Client: How does a nanobody grip a mostly helical surface where leucines, a methionine and a tyrosine lie among charged side chains? It has to cover the greasy parts without leaving buried charges unpaired.

The target is a DUF2508 domain-containing protein from Bacillales: MGKKQKIRKKEEERLYQLISRQKEKCQRQEELLAKSIDPSDEVLTQMKMEEAKYRFLLREARRLKKQI

The starting nanobody is: QLQLVESGGGLVQAGGSLRLSCTASGRALYMGWFRQGPGKEREFVASISYFEGNTYYADSVKGRFTISRDNAKNTLYLQMNSLKSEDTAVYYCAKIGFDALDRVYIPAGDADVWGKGTRVTVSS

The two are predicted to dock like this:
């Protein structure tokens, strides 16, 4: 319980840091999308990649704690 | 400001089908349908993401309703099949907050913008 639990807590801390950083990126992109009339394909592709990263991180966090 | 306008509601017999549409004045990442039956609180029906098209459904509508979107037209759809009397409600199109991405249940408080609603009545 001790050593594995400490390693899991460090990994969870890293996960929350990554989620926070990725959320900020996605929030900025959502604001740009809402204001954009005709975003380029390159912009949309980048937004898709950042959303997919955020989605993955949220699913990992929800799997570990049931909430995020 | 984002504006959402629903259409396609009406009177339909139990077992019938109906297709709702929602036209948005701009782009939104996460959209969904909610409904409010007589004397009830507004409840989640279905959601869909902008990219990947990931969808989630309330248990009460799984297998009967299909959410879809056409991003080029800024339009959201709800295909409702095998309708039951308990599906009678005002259906609302909504923009869902980004933090609710891929959640299986989305409370009404997580919606940022609402349409006016379209009434669906299912008769027996």
């Amino acid at each position: 319980m001790g050593k594995k639990q400490k390693i899991r807590k460090k990994e969870e801390e890293r996960l929350y840091q990554l989620i926070s950083r990725q959320k900020e990126k996605c929030q900025r992109q959502e604001e740009l999308l809402a204001k954009s009339i005709d975003p380029s394909d390159e912009v949309l592709t980048q937004m898709k990649m950042e959303e997919a990263k955020y989605r993955f991180l949220l699913r990992e966090a929800r799997r570990l704690k049931k909430q995020i | 400001q984002l504006q959402l306008v629903e259409s396609g509601g009406g009177l339909v017999q139990a077992g019938g089908s109906l297709r709702l549409s929602c036209t948005a004045s701009g782009r939104a990442l996460y959209m969904g349908w909610f409904r409010q039956g007589p004397g009830k609180e507004r409840e989640f029906v279905a959601s869909i993401s902008y990219f990947e098209g990931n969808t989630y459904y309330a248990d009460s509508v799984k297998g009967r309703f299909t959410i879809s979107r056409d991003n080029a037209k800024n339009t959201l759809y709800l295909q409702m099949n095998s309708l039951k009397s308990e599906d009678t409600a005002v259906y609302y199109c909504a923009k869902i907050g980004f933090d609710a991405l891929d959640r299986v249940y989305i409370p009404a408080g997580d919606a940022d913008v609402w349409g006016k609603g379209t009434r669906v009545t299912v008769s027996s």

Consultant: Every structure and change in binding here is a prediction, not a measurement. Numbering runs sequentially along each chain, with no antibody scheme. At the start, binder Phe51 lies against target Leu44, Met47, Lys48 and Glu51, and binder Phe98 against Cys26 and Tyr54. Binder Arg27, Leu29 and Tyr50 gather around target Leu33. Salt bridges join binder Glu52, Lys95, Asp99 and Asp102 to target Lys48, Glu30, Lys23 and Arg55, respectively. Each design is made from and compared with the best so far, the template.

Client: Is binding to the target preserved in the Glu52Tyr/Asp99Glu variant?

Consultant: Yes, essentially preserved in the prediction, and the template stays. Tyr52 trades the salt bridge to target Lys48 for a hydrogen bond to its backbone and packing against Lys48, Glu51 and Ala52. Glu99 still touches target Lys23 but loses that salt bridge. New packing may offset the lost charge pairs.

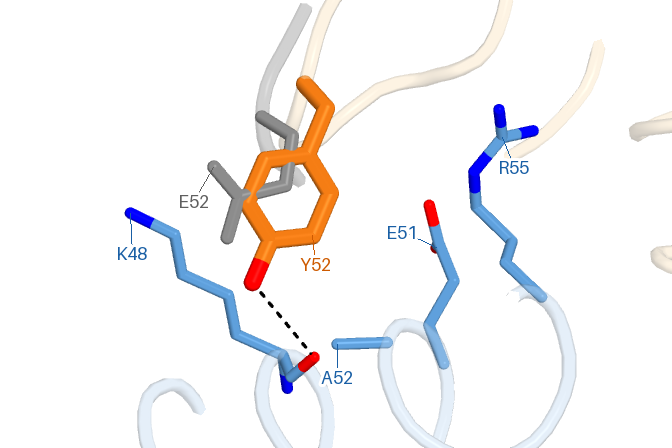
Glu52Tyr near target Lys48, Glu51 and Ala52, with the old side chain gray, the new one orange and target residues blue. Throughout, dashed lines are the polar contacts of just the one model drawn; some don't hold up in repeat predictions, and the text doesn't count them.

Client: True or false: Phe98Arg/Arg103Ile would cost the binder some of its binding.

Consultant: False; predicted binding is retained, though neither mutation is kept. Arg98 preserves the ring's contacts with target Cys26 and Tyr54, hydrogen-bonds to the Cys26 backbone and pairs with Glu30 and Glu51. Ile103 gives up a faint contact with target Arg62. The cost of pulling charges out of water may cancel the new salt bridges.

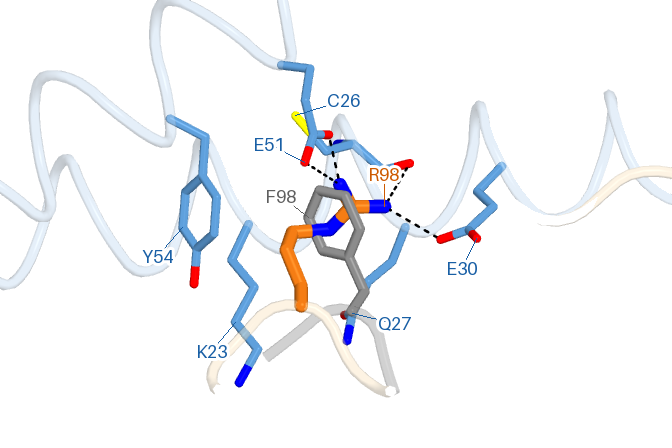
Phe98Arg among target Cys26, Glu30, Glu51 and Tyr54.

Client: Is binding worse or better with Ser49Tyr/Lys95Asn?

Consultant: Worse, as predicted, with no reliable placement of the binder. Ser49 only grazes target Glu51, while Lys95 pairs with target Glu30. Asparagine lacks that charge and tyrosine may crowd the interface, so either could be responsible.

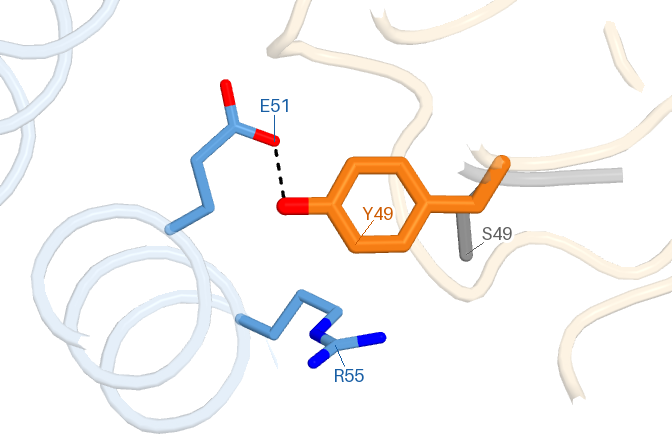
Ser49Tyr beside target Glu51 and Arg55.

Client: Does binding survive Phe51Lys alone?

Consultant: It's predicted to be reduced, and the bound arrangement becomes uncertain. Phenylalanine covers target Leu44 and Met47 and reaches Lys48 and Glu51. A flexible cation probably suits that greasy patch poorly, especially beside another lysine.

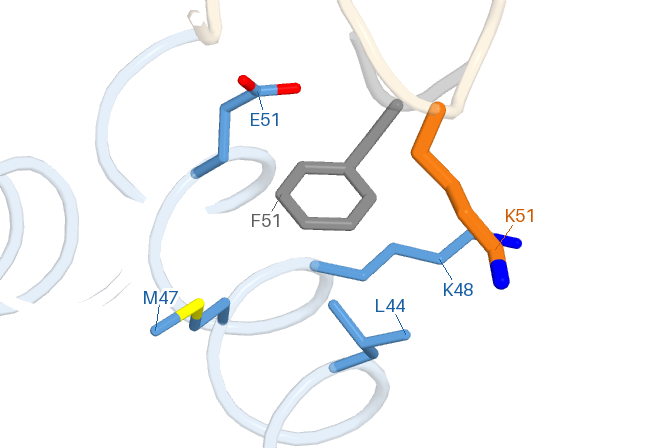
Phe51Lys laid onto the template's pose, by target Leu44, Met47, Lys48 and Glu51.

Client: True or false: Phe51Ser/Glu52Met would cost some binding.

Consultant: True, modelled binding falls, and no dependable complex emerges. Serine is too small to cover the ring's patch, and methionine cannot keep the salt bridge to target Lys48. Both losses could contribute.

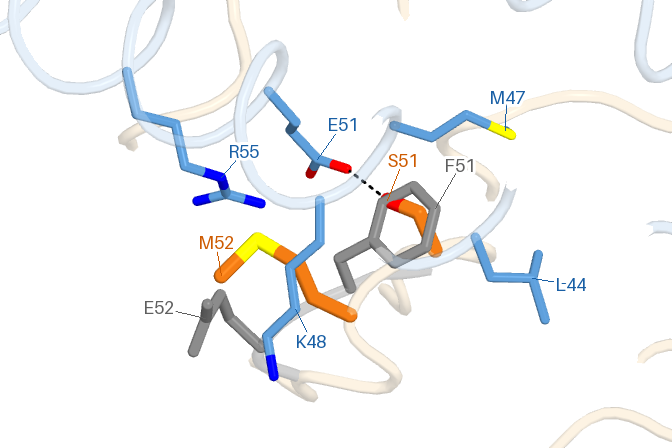
Phe51Ser/Glu52Met facing target Leu44, Met47 and Lys48.

Client: Is it worse or better with Phe51His/Leu101Ile?

Consultant: Predicted binding is worse, and the new contacts can't be trusted. Histidine offers a smaller, more polar ring to target Leu44 and Met47. Isoleucine reshapes a side chain that rests on target Arg55, so histidine may not be solely to blame.

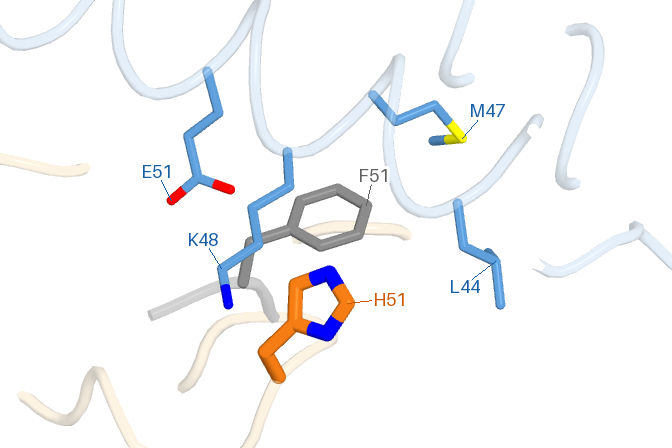
Phe51His with target Leu44, Met47, Lys48 and Glu51.

Client: Is binding preserved with Leu29Asn/Asp102Lys?

Consultant: No, it's expected to drop, and the binder finds no convincing position. Asparagine replaces a hydrophobic contact with target Glu30 and Leu33, while lysine puts a positive charge where aspartate pairs with target Arg55. Either is plausibly harmful.

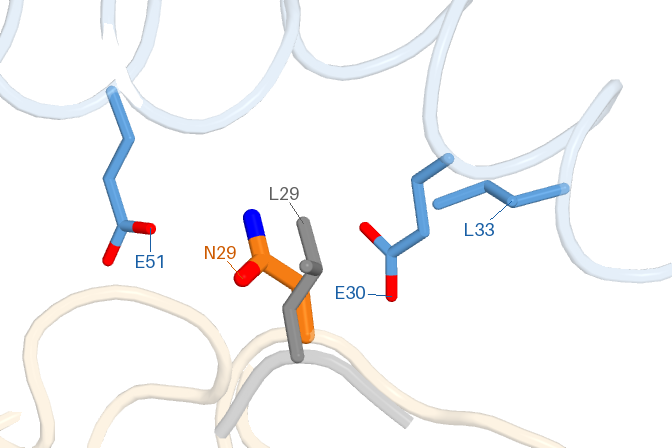
Leu29Asn near target Glu30, Leu33 and Glu51.

Client: True or false: Leu29Thr/Phe51Leu would weaken binding.

Consultant: True, by prediction, and the geometry is again unresolved. Both side chains shrink, one facing target Leu33 and the other Leu44 and Met47. Reduced hydrophobic coverage is a reasonable guess.

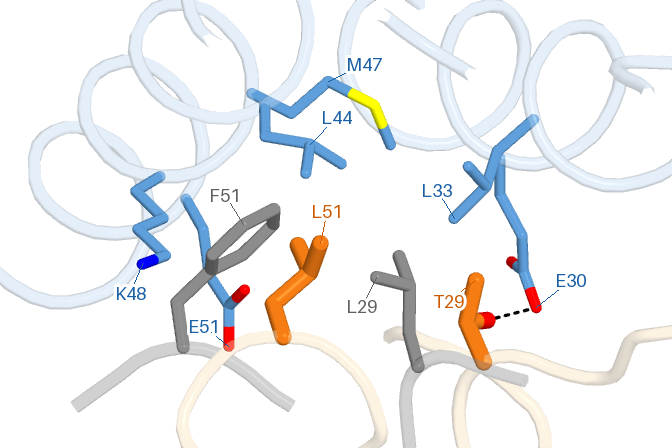
Leu29Thr/Phe51Leu opposite target Leu33, Leu44 and Met47.

Client: Is binding worse or better with Arg27Glu?

Consultant: Neither; it's computed to be about unchanged, so the starting nanobody remains the template. Glu27 still leans on target Leu33 and also reaches Ala34. Tolerance of a reversed charge suggests that charge matters little here in this template.

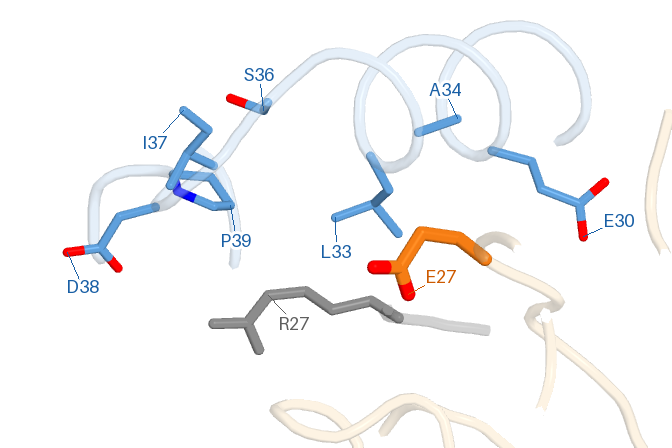
Arg27Glu beside target Leu33, Ala34 and Asp38.

Client: Is binding preserved in the Phe98Leu variant?

Consultant: Preserved and greatly improved, the prediction says, and this becomes the template. Leu98 keeps the contacts with target Cys26 and Tyr54, adds Gln27, and hydrogen-bonds through its backbone to Tyr54. Nearby, the backbone of binder Asp99 bonds to target Arg62, and binder Arg103 settles against that arginine. The smaller, branched side chain may let the whole loop seat more closely.

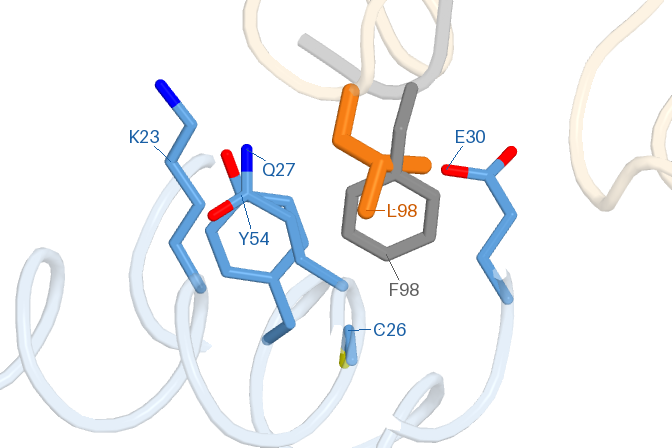
Phe98Leu among target Cys26, Gln27 and Tyr54.

Client: True or false: Gly26Leu/Phe51Tyr would cost binding.

Consultant: True, some predicted binding is lost. Position 26 only brushes target Ala34 before and after. Tyr51 retains target Met47, Lys48 and Glu51 but loses Leu44, and new hydrogen bonds elsewhere don't compensate. The hydroxyl may shift the ring off its patch, though this pair doesn't isolate that effect.

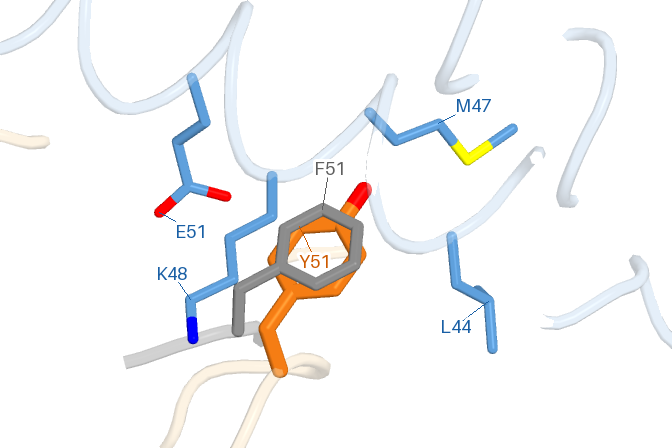
Phe51Tyr with target Leu44, Met47, Lys48 and Glu51.

Client: Worse or better with Leu101Gln/Asp102Tyr?

Consultant: Far worse in the prediction, without a credible docking. In the template, Leu101 lies across target Tyr54, Arg55 and Leu58, its backbone bonded to Arg62, and Asp102 pairs with target Arg55. This design probably sacrifices both hydrophobic packing and charge attraction.

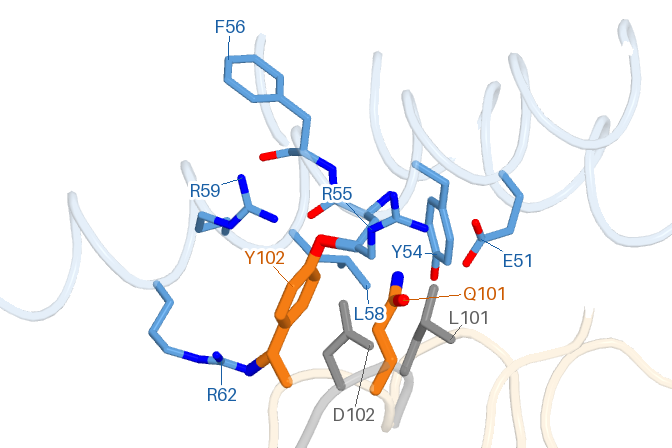
Leu101Gln/Asp102Tyr along target Tyr54, Arg55, Leu58 and Arg62.

Client: Does binding hold up with Leu29Lys/Leu101Gln?

Consultant: No, it's predicted to fall sharply, leaving the binder's placement in doubt. The leucines facing target Leu33 and Leu58 become charged and polar, respectively. Both designs containing Gln101 fare badly, which casts suspicion on it, but each carries another mutation.

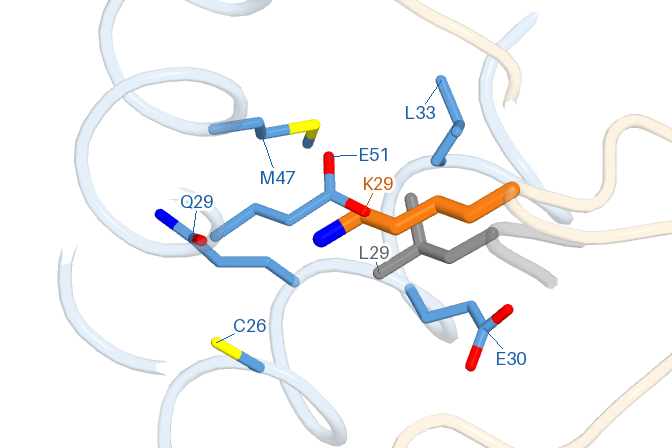
Leu29Lys near target Cys26, Glu30 and Leu33.

Client: True or false: Leu29Ile/Asp99Ser would cost binding.

Consultant: False; modelled binding is retained, and the template stays. Ile29 holds target Glu30 but loses Leu33. Ser99 loses the salt bridge to target Lys23 while keeping its backbone bond to Arg62, and binder Leu98 loses its bond to target Tyr54. Those lost contacts appear dispensable here.

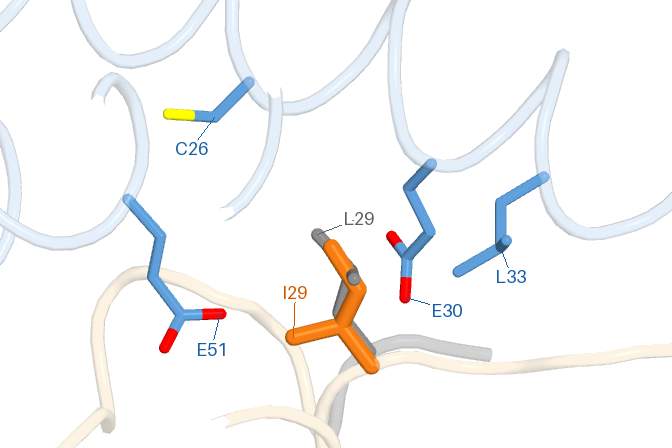
Leu29Ile beside target Glu30 and Leu33.

Client: Is binding worse or better with Tyr30Gln/Leu101Phe?

Consultant: Better, by prediction, and both mutations enter the template. Binder position 30 hardly reaches target Glu30 with either side chain. Phe101 keeps leucine's contacts with target Tyr54, Arg55, Leu58 and Arg62 and extends to Glu51, although binder Asp102 loses its salt bridge to Arg55. The broader ring is the likelier contributor, but the effects aren't separated.

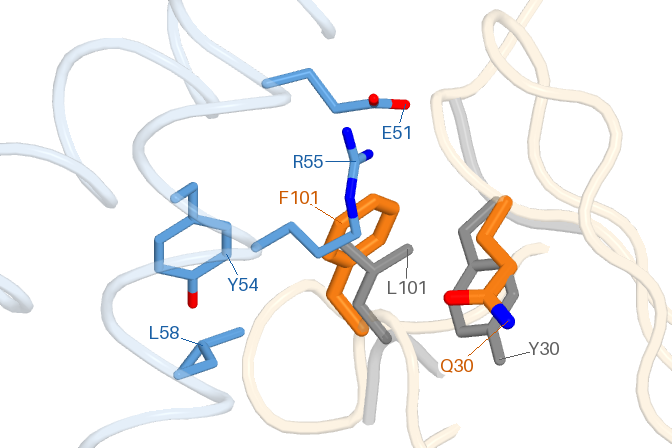
Tyr30Gln/Leu101Phe with target Glu51, Tyr54, Arg55 and Leu58.

Client: Is binding preserved with Tyr50Leu/Arg103Ala?

Consultant: Preserved and improved in the model, so both are carried forward. In the template Tyr50 only skims target Leu33 and Leu44, whereas Leu50 sits against Leu33. Ala103 removes a positive charge close to target Arg62 and makes little contact itself. Better packing, less repulsion or both could explain the gain.

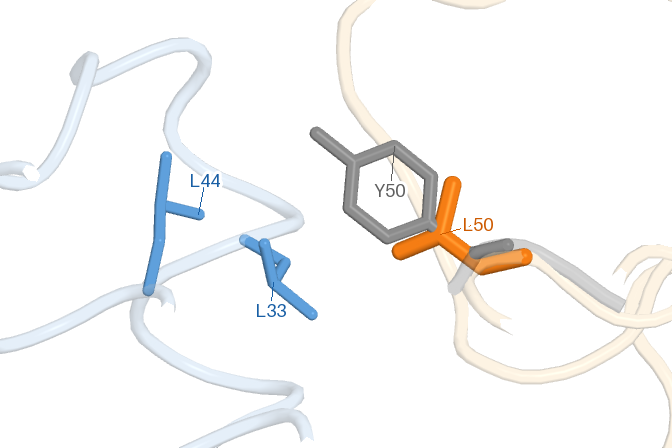
Tyr50Leu near target Leu33 and Leu44.

Client: True or false: Leu98Pro would give up some binding.

Consultant: True, predicted binding declines. By now Leu98 touches target Lys23, Cys26, Gln27, Glu30 and Tyr54. Proline keeps the backbone bond to Tyr54 but loses Cys26 and Glu30, and binder Glu52 loses the salt bridge it now makes with target Arg55. Proline's short, rigid ring probably fills the space less well.

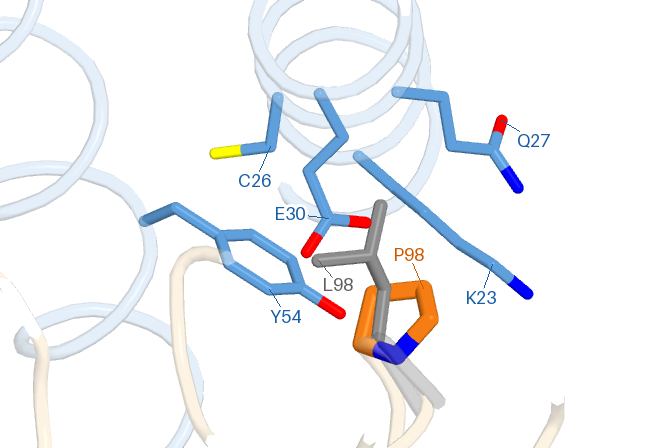
Leu98Pro among target Lys23, Cys26, Gln27, Glu30 and Tyr54.

Client: Is binding worse or better with Arg27Asp/Asp102Glu?

Consultant: Far worse, as computed. In this template Arg27 pairs with target Asp38 and makes backbone-to-backbone bonds with Leu33 and Ala34. Asp27 loses the salt bridge and the Ala34 bond. Glu102 pairs with target Arg55 as well as Arg59 but loses the backbone bond to Arg62, while binder Glu52 loses Arg55. Either mutation could be responsible; the tolerated Arg27Glu comes from a template without the Asp38 bridge.

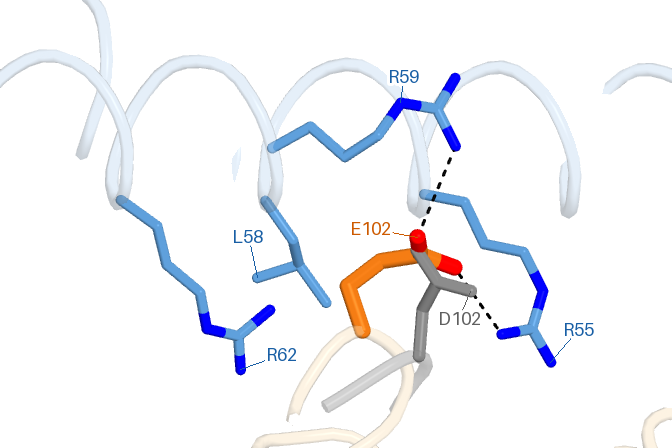
Asp102Glu facing target Arg55, Leu58, Arg59 and Arg62.

Client: Is binding preserved in the Gly26Leu/Phe101Trp variant?

Consultant: No, it's predicted to be greatly reduced. Leu26 makes firmer contact with target Ala34, and Trp101 reaches target Cys26 but leaves Glu51 and Leu58. Target Leu33 also loses its backbone bond with binder Arg27 and its contact with binder Leu50. Extra bulk at either position may push the binder out of register.

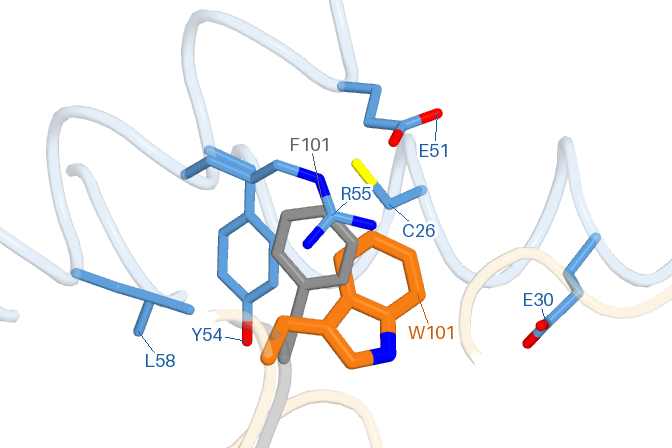
Phe101Trp among target Cys26, Glu51, Tyr54, Arg55 and Leu58.

Client: Which design comes out best overall?

Consultant: The one carrying Tyr30Gln/Tyr50Leu/Phe98Leu/Leu101Phe/Arg103Ala. Its predicted binding is far better than the starting nanobody's, and its interface is modelled with confidence.

Its sequence is: QLQLVESGGGLVQAGGSLRLSCTASGRALQMGWFRQGPGKEREFVASISLFEGNTYYADSVKGRFTISRDNAKNTLYLQMNSLKSEDTAVYYCAKIGLDAFDAVYIPAGDADVWGKGTRVTVSS

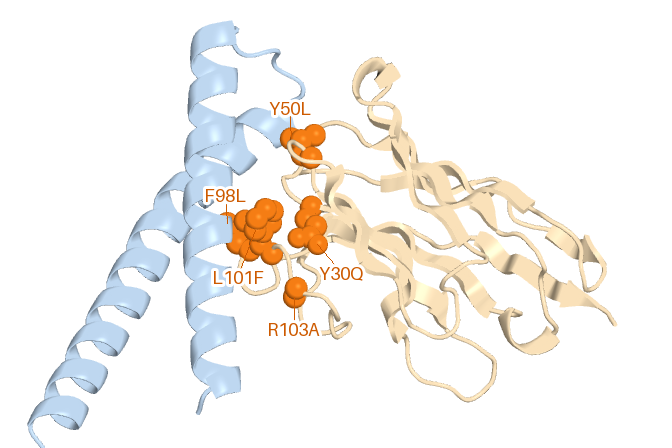
The final complex, with the target pale blue, the binder pale orange and side chains that differ from the start as orange spheres.

Client: So what does this target want from a binder?

Consultant: The predictions favor closely fitted hydrophobic side chains bordered by complementary charges. The clearest cases are leucine at binder position 98, against target Cys26, Gln27 and Tyr54, and phenylalanine at 51, over target Leu44 and Met47. Paired mutations also support phenylalanine at 101, across target Tyr54, Arg55 and Leu58, leucine at 50 beside target Leu33, and leucine or isoleucine at 29.

Around these, the favored design pairs binder Arg27, Glu52, Lys95, Asp99 and Asp102 with target Asp38, Arg55, Glu30, Lys23 and Arg59, respectively, though the Asp99 bridge looks optional. The predictions argue against lysine at 51 and proline at 98. Less directly, they discourage other replacements at 51, polar residues at 29 or 101, added bulk at 26 together with tryptophan at 101, and positive charges at 102 or 103, facing the target's arginines. Extra salt bridges alone are no assurance of better predicted binding.